Engineer: How does a small protein grip a surface where greasy helical side chains lie among arginines and the exposed backbone of loops? That is the problem this site on bacterial nitrile hydratase subunit beta poses for a 64-residue minibinder.

The target sequence is: MNGVHDMGGMHGVGRVEIEKNEPVFHSEWEARVHALNLACGFHRRWNIDMGRHSRERIPPAEYLAATYYEKWLRGLEMLLVEQGLVTAKELQTGRAESKASGVSMLRVPEVATFLRNRRHARLDEDVPPKFEPGDRVLTHNDHPIGHTRLPRYARGKRGGVDRDHGVFIFADTHAMTRDKKPQHCYSVRFAARELWGTSASGRDSVYVDLWDDHLDPA

The starting binder is: MSKDDKIEKELEELAESGKSAKESEREMRKILKKYGIPEEEIELYVYANALLFPSPNGLELLRP

Predicted starting complex, target first:
């Protein structure tokens, strides 16, 4: 199952990042950060879309300078403090000051159940798609105050629907209002020059996973 | 006593032992392997518990 990825760019200048659908770890530390992010979800203090949103809240300069897993770490740190699982001082020093409030030991059956549910990310709901593969689309050019999975560099851009991944929880409303609003999620192909102009390669394409509510017919 | 109950008892004893987060991580892995828990589940279980339970002594796991 190919996951939905947040491309996160703030501006149309710089390196094109093409997300692959499988994690690539360049060190043991990166694998550990990935595992810790997933594991902390067991405490049920945030949902997966709040996790993605935490990384989008990283200040723009820091976000652009950070590696992929440095973003994951920063997002995790924000949530740990915001949800009261650690204090900022504990995070800074690496030393506990007290027992974590409201944390209990997770049991083996709970971990197995969580892994099973996580692997089953696609919803089995009968929601009609707004688009089909091959359709030309135009992304919305809005600047919502809350969470959105429509990255700034891809707003107001023309692309083509490459694939329909099926029905997923809509991340934008799920993070903000906890409303799931199931809808189709597509892999949308953009020419790199559409995104960043003539400074980008004329042969490169960028794929961004976007929902029905991000798109209009072009 | 169920397998899950035995595992929980050993892990609670470990949590009260005063071991460092890294020592606790290693001992958790040994316990879980002893009871035949799949490796994928071991990794996630260890991180889910070692970081925060019973206190946030595992924050060094966030560092390179």
């Amino acid at each position: 199952m190919n996951g939905v990825h947040d491309m996160g760019g703030m501006h149309g200048v710089g390196r094109v990042e093409i997300e692959k659908n499988e994690p690539v770890f360049h060190s043991e530390w990166e694998a550990r950060v990935h595992a810790l992010n997933l594991a902390c979800g067991f405490h049920r203090r945030w949902n997966i879309d709040m996790g993605r949103h935490s990384r989008e809240r990283i200040p723009p300069a820091e976000y652009l300078a950070a590696t992929y897993y440095e973003k994951w770490l920063r997002g995790l740190e924000m949530l740990l403090v915001e949800q009261g699982l650690v204090t900022a001082k504990e995070l800074q020093t690496g030393r506990a000051e007290s027992k974590a409030s409201g944390v209990s030991m997770l049991r083996v059956p709970e971990v197995a159940t969580f892994l099973r549910n996580r692997r089953h990310a696609r919803l089995d709901e009968d929601v009609p798609p707004k688009f089909e593969p091959g359709d030309r689309v135009l992304t919305h050019n809005d600047h919502p105050i809350g969470h959105t999975r429509l990255p700034r560099y891809a707003r107001g851009k023309r692309g083509g629907v490459d694939r329909d991944h099926g029905v997923f929880i809509f991340a934008d409303t799920h993070a903000m209002t906890r409303d799931k609003k199931p809808q189709h999620c597509y892999s949308v192909r953009f020419a790199a020059r559409e995104l960043w102009g003539t400074s980008a390669s004329g042969r490169d394409s960028v794929y961004v996973d976007l929902w029905d509510d991000h798109l209009d017919p072009a | 006593m169920s397998k899950d109950d035995k595992i929980e008892k050993e892990l609670e004893e470990l949590a009260e032992s005063g071991k460092s987060a890294k020592e606790s991580e290693r001992e958790m892995r040994k316990i879980l392997k002893k009871y035949g828990i799949p490796e994928e589940e071991i990794e996630l279980y260890v991180y889910a518990n070692a970081l925060l339970f019973p206190s946030p002594n595992g924050l060094e796991l966030l560092r390179p």

Analyst: It has to match shape and polarity together. Every structure and outcome here is computed, with no experimental measurement behind it. Each mutant is compared with the parent sequence, meaning the best design so far.

Engineer: Tell me whether L51F with L52T, in the loop after binder helix 3, leaves binding better or worse.

Analyst: Far better, by prediction. Position 51 moves from target L36 to a hydrophobic cluster of C40, L80, L85 and V86, while position 52 trades H43 and L85 for V103 and M105. The ring plausibly fills that cluster, though this pair alone cannot assign credit. Both mutations enter the parent sequence.

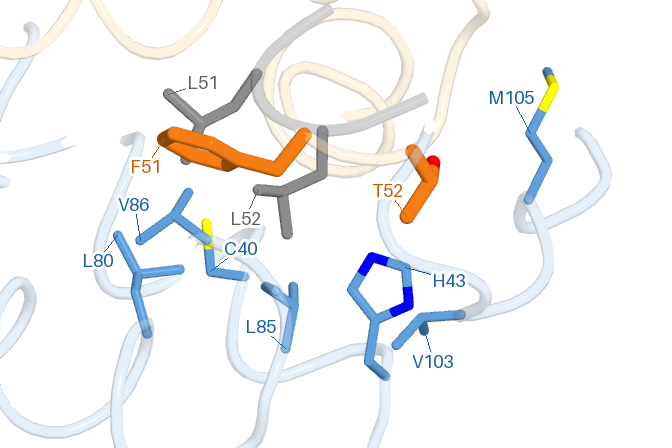
L51F and L52T near target C40, L80, L85, V86, V103 and M105, with old side chains gray, new ones orange and target residues blue. Throughout, dashed lines are the polar contacts of just the one model drawn; the text follows the consensus of the predictions, so the two can differ.

Engineer: Rate L11I, in helix 1, with F51L: helps, hurts, or neutral?

Analyst: Hurts badly in the predictions. I11 gains target M105, where leucine had no steady partner, but L51 only grazes the cluster that phenylalanine occupied. I suspect the lost ring, although both positions change.

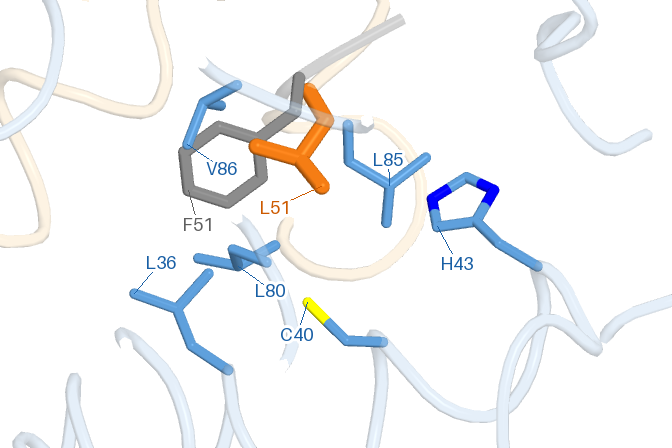
F51L beside target C40, L80, L85 and V86.

Engineer: Hypothetically, would Y47A in helix 3 with L59F in helix 4 make binding worse or better?

Analyst: Much worse, as modelled. In the parent sequence, Y47 lies against target R32, A35 and L36, and L59 against E90, G94, R95 and A96. The mutant cannot be placed reliably, so lost surface at 47 and crowding at 59 are both just possibilities.

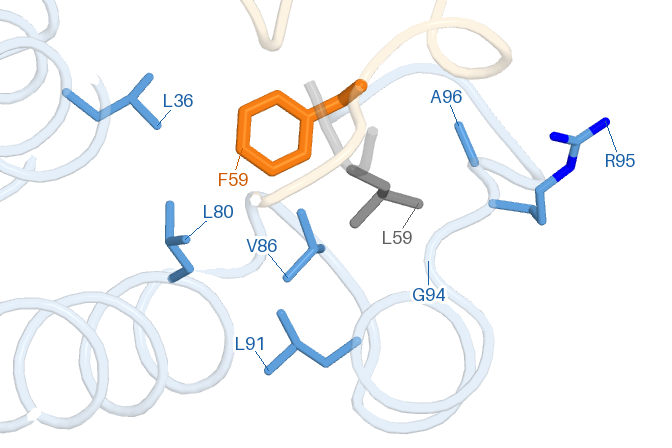
L59F near target L91, G94, R95 and A96.

Engineer: Does Y47R alone leave binding better or worse?

Analyst: Predicted binding is far worse. Arginine keeps target L36 but loses R32 and A35. A flat ring probably covers this helix face better, and a positive charge beside target R32 may be unwelcome.

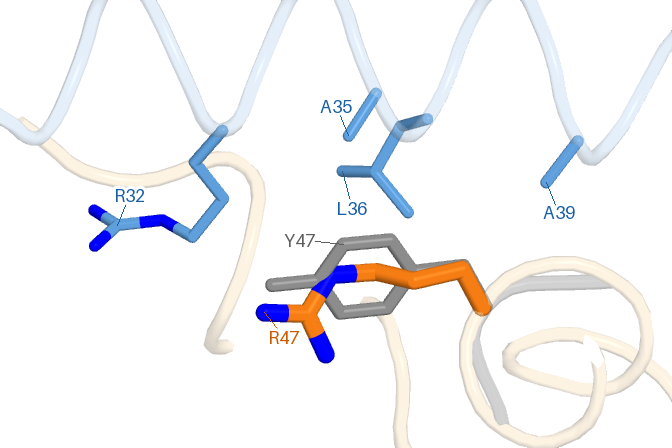
Y47R against target R32, A35 and L36.

Engineer: How do you rate L62K, in helix 4?

Analyst: It is expected to hurt greatly. Leucine rests on target L73, whereas lysine merely brushes W29, and binder L59 slips off target E90 and G94. Binder D5 gains a salt bridge to target R107, but that apparently cannot repay replacing a hydrophobic contact with a charge.

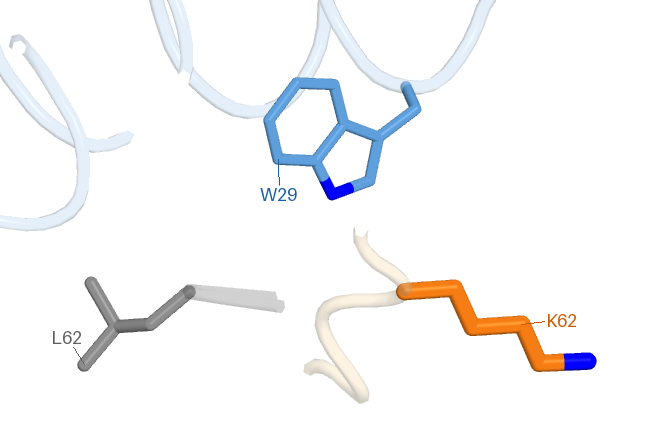
L62K near target W29, with the old binder overlaid on the new pose.

Engineer: Would E41R, in helix 3, make binding worse or better?

Analyst: Far worse, computationally. Glutamate sits against target A112, while arginine hardly reaches A112 or L115, and neighbouring binder E40 loses its salt bridge to target R119. Reversing the charge near that arginine may disturb the pairing.

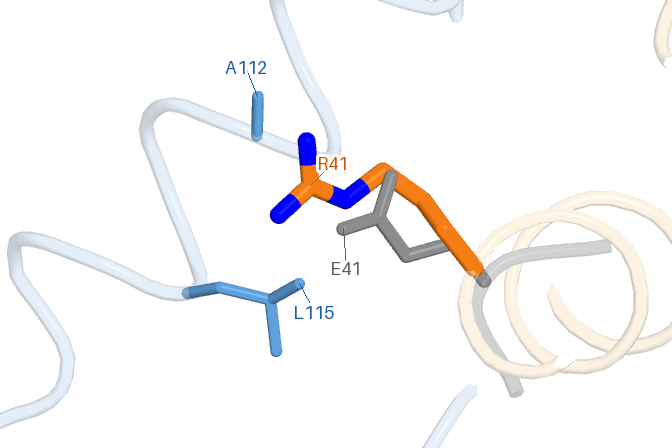
E41R beside target A112 and L115.

Engineer: Tell me whether L32I in helix 2 with L44F in helix 3 is better or worse.

Analyst: Much worse by prediction, with no dependable bound arrangement. Binder L32 only skims target V108, whereas L44 presses into target L38, F42 and L115. A ring might not fit there, but isoleucine could also upset the binder's fold.

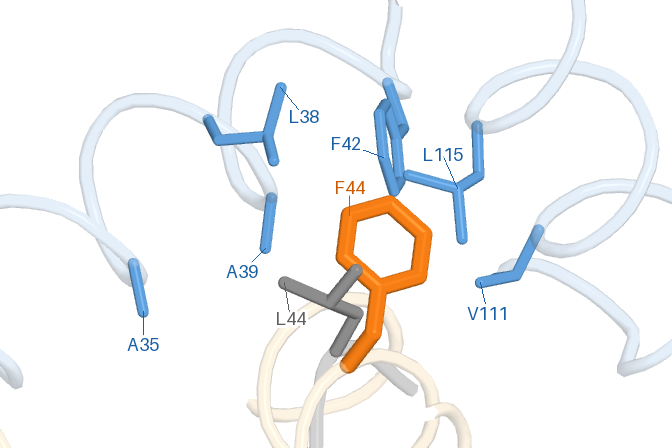
L44F near target L38, F42 and L115, with the mutant overlaid on the earlier design's pose.

Engineer: Rate L44A: helps, hurts, or neutral?

Analyst: It helps predicted binding. Alanine gives up target L38 and F42 and keeps L115. Meanwhile binder Y45 gains target V111, and binder L62 gains a backbone hydrogen bond to target W29. I infer that a smaller side chain lets the binder seat more comfortably. L44A joins the parent sequence.

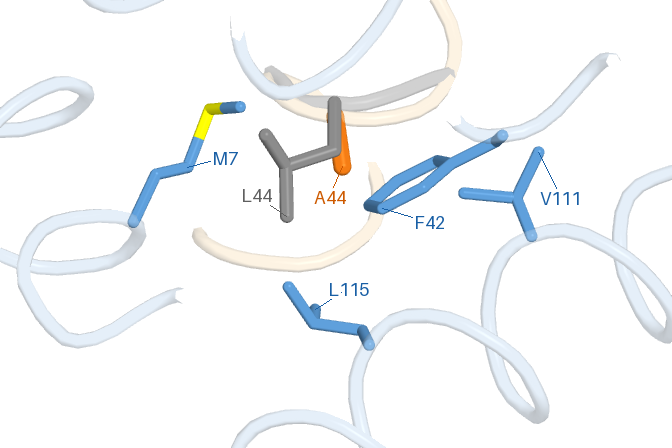
L44A near target F42, V111 and L115, with the old binder overlaid on the new pose.

Engineer: Would A44S then make it worse or better?

Analyst: Neither; computed binding is about equal. Serine touches target L115 as alanine does, and binder E8 picks up a salt bridge to target R107. A hydroxyl seems tolerable while the side chain stays small. Alanine stays.

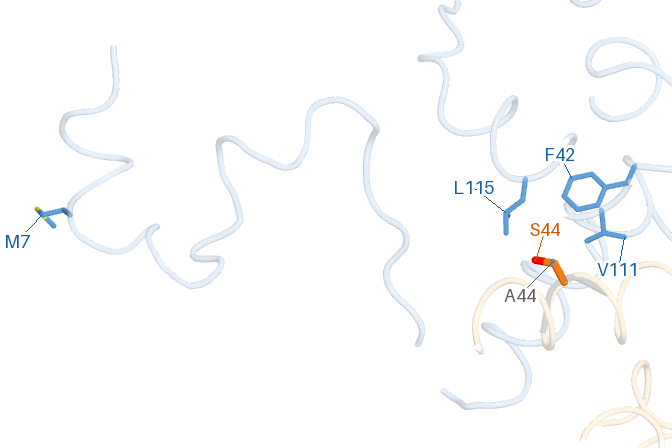
A44S beside target F42, V111 and L115.

Engineer: Does restoring the loop leucine with T52L leave binding better or worse?

Analyst: It looks about level in the predictions, so threonine remains. In this parent sequence T52 meets target H43, V103, S104 and M105. Leucine retains V103 and M105, and binder F51 loses target L85. That tolerance suggests L51F supplied most of the earlier gain.

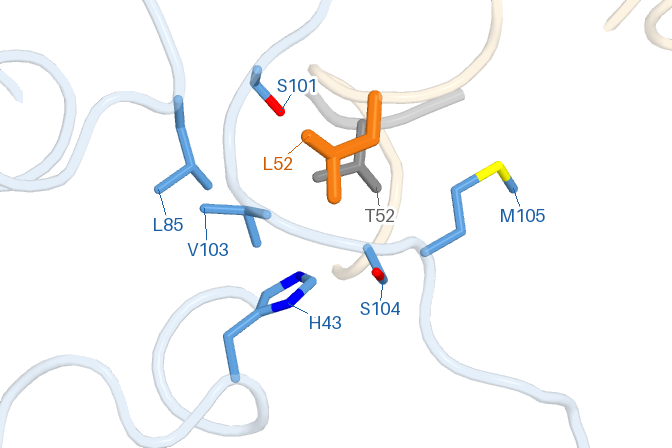
T52L among target H43, V103, S104 and M105.

Engineer: What is your rating for A44V?

Analyst: It hurts modelled binding. Valine adds target F42 and V111 to L115, so more contact is not automatically useful. Its branched side chain may hold the helices apart, and valine also suits a helix less well than alanine.

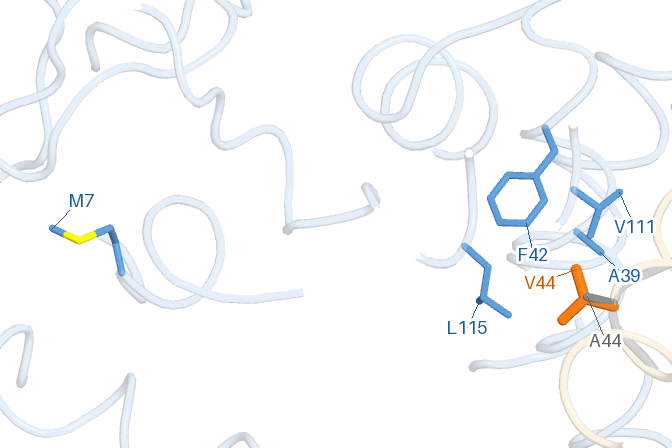
A44V against target F42, V111 and L115.

Engineer: Hypothetically, would D4Q in helix 1 with A44L be worse or better?

Analyst: Worse, by prediction. Position 4 touches target P109 either way, while L44 regains target L38 and F42. This fits the earlier preference for a small residue at 44, though removing the charge at 4 may contribute.

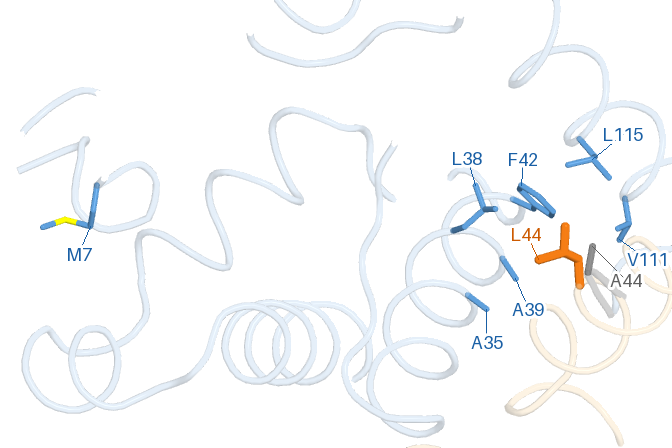
A44L among target L38, F42 and L115.

Engineer: Tell me whether E40Q with N49R, both in helix 3, is better or worse.

Analyst: Far worse in the computation, and the mutant's placement is uncertain. In the parent sequence E40 leans on target L115, while N49 touches target M105 and hydrogen-bonds to the backbone of L106. Arginine may be too long for that bond, and both mutations make the binder more positive near target arginines. Their effects cannot be separated.

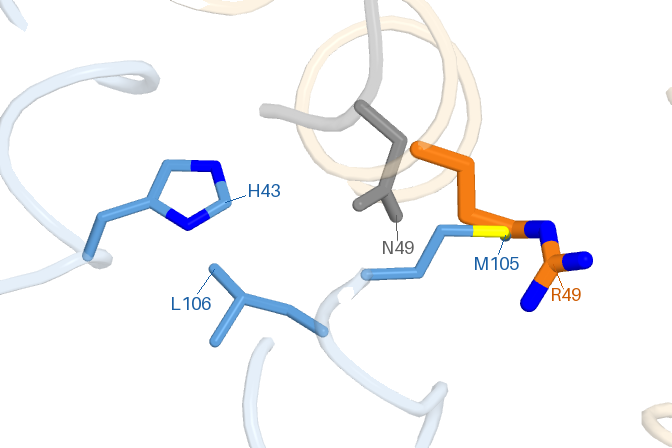
N49R near target H43, M105 and L106, with the mutant overlaid on the earlier design's pose.

Engineer: Rate E43Y, also in helix 3.

Analyst: Neutral, as predicted, so it is not kept. Glutamate has no steady partner, and tyrosine reaches target A35, L38, A39 and L115. However, binder I37, E40 and E41 lose target V108, L115 and A112 respectively. With other contacts shifting too, gains and losses may cancel.

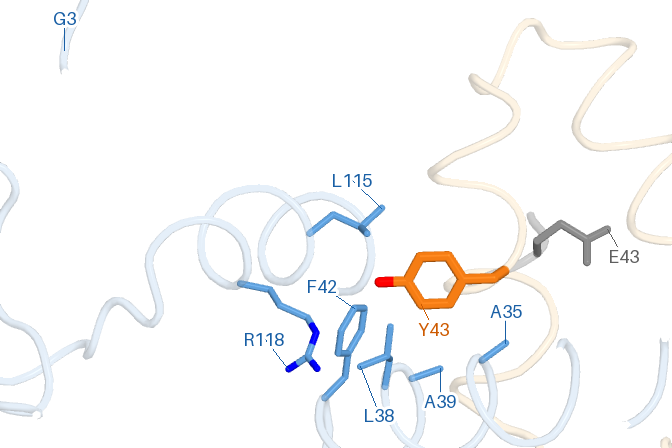
E43Y beside target A35, L38, A39 and L115.

Engineer: Would F51L by itself make binding worse or better?

Analyst: Predicted binding is much worse. Phenylalanine nestles among target C40, L80, L85 and V86, and with leucine no trustworthy pose emerges. This isolates position 51 and suggests that hydrophobicity alone is insufficient: the cluster seems to need the ring's size and shape.

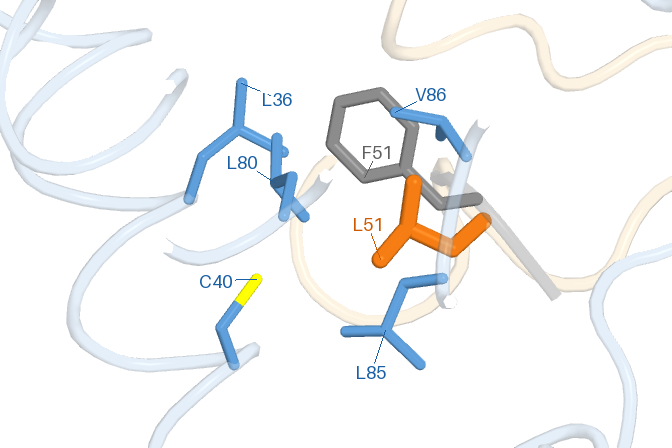
F51L near target L36, C40, L80, L85 and V86.

Engineer: Does Y47K with T52E leave it better or worse?

Analyst: Far worse, as modelled, and the binder has no reliable position. Charges replace Y47, which covers target A35 and L36, and T52, which adjoins target H43 and V103 through M105. The result echoes Y47R, but glutamate's share is unknown.

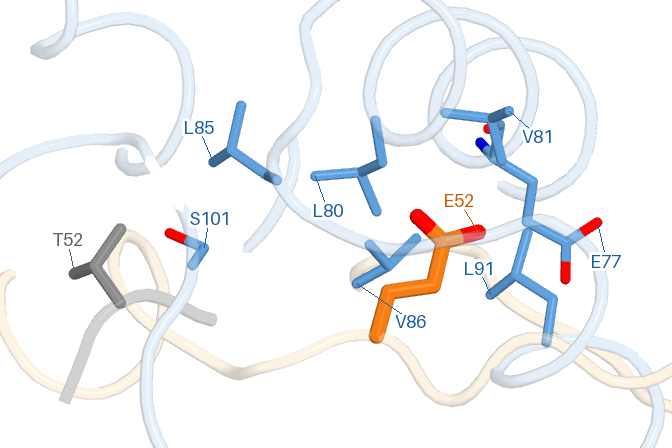
T52E near target E77, L85, V86 and S101, with the mutant overlaid on the earlier design's pose.

Engineer: Rate P56L, in the loop before helix 4: helps, hurts, or neutral?

Analyst: Helps, according to the predictions. Proline just grazes target A96 and leucine just grazes K99, so the contacts do not explain the gain. Releasing proline's backbone constraint might let the loop settle, but that is conjecture. P56L enters the parent sequence.

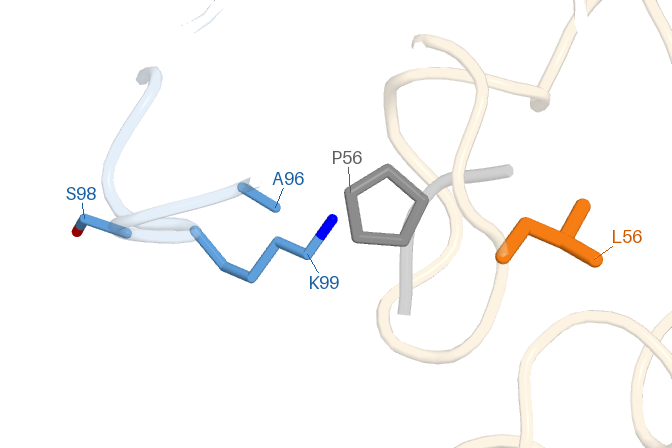
P56L near target A96, S98 and K99.

Engineer: Would E41D make binding worse or better?

Analyst: Neither; expected binding is about the same, and glutamate stays. The shorter aspartate loosens the contact with target A112, only skimming it, V111 and L115. Binder E40, E43 and A44 gain target M10, G3 and M7 respectively. Set beside E41R, this suggests charge matters more here than reach.

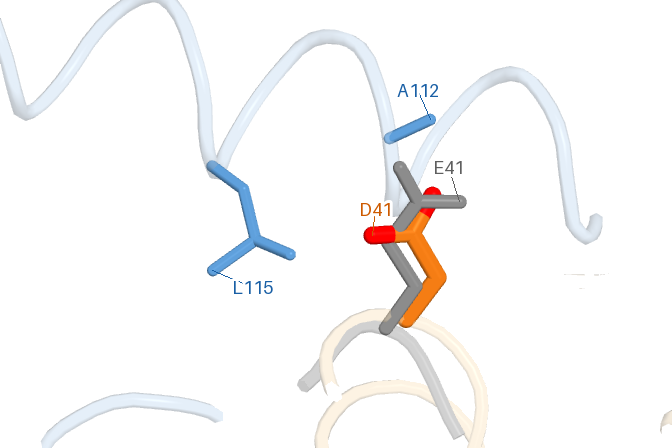
E41D beside target A112 and L115.

Engineer: Which design comes out best overall?

Analyst: The one carrying L44A, L51F, L52T and P56L. It is predicted to bind far better than the start, with a confidently modelled interface.

Its sequence is: MSKDDKIEKELEELAESGKSAKESEREMRKILKKYGIPEEEIEAYVYANAFTFPSLNGLELLRP

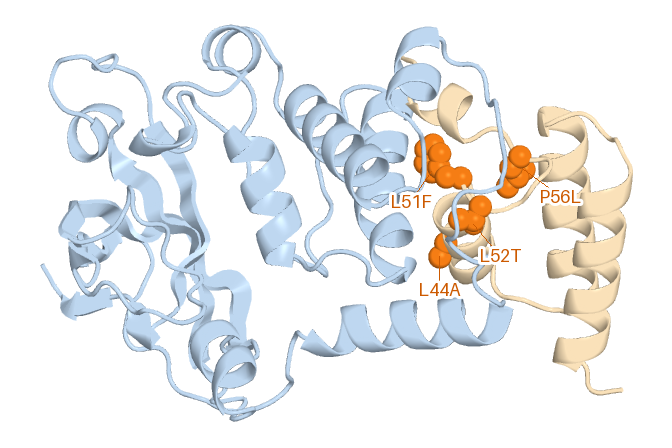
The final complex, with the target pale blue, the binder pale orange and side chains that differ from the start as orange spheres.

Engineer: So what does this target want from a binder?

Analyst: The predictions favor aromatic residues at binder positions 51 and 47: phenylalanine in the target's C40, L80, L85 and V86 cluster, and tyrosine across target R32, A35 and L36. They favor leucine at 62 against target L73, alanine or serine at 44 facing target L115, and an acidic residue at 41. Position 52 accepts threonine or leucine, and 56 prefers leucine to proline for unclear reasons.

The modelled interface also rests on binder E40 pairing with target R119, binder N49 bonding to the target's L106 backbone, and binder L59 lying along target G94 to A96, though no mutant tests these singly. The predictions argue against shrinking 51 to leucine, adding bulk at 44, or placing a positive charge at 41, 47 or 62.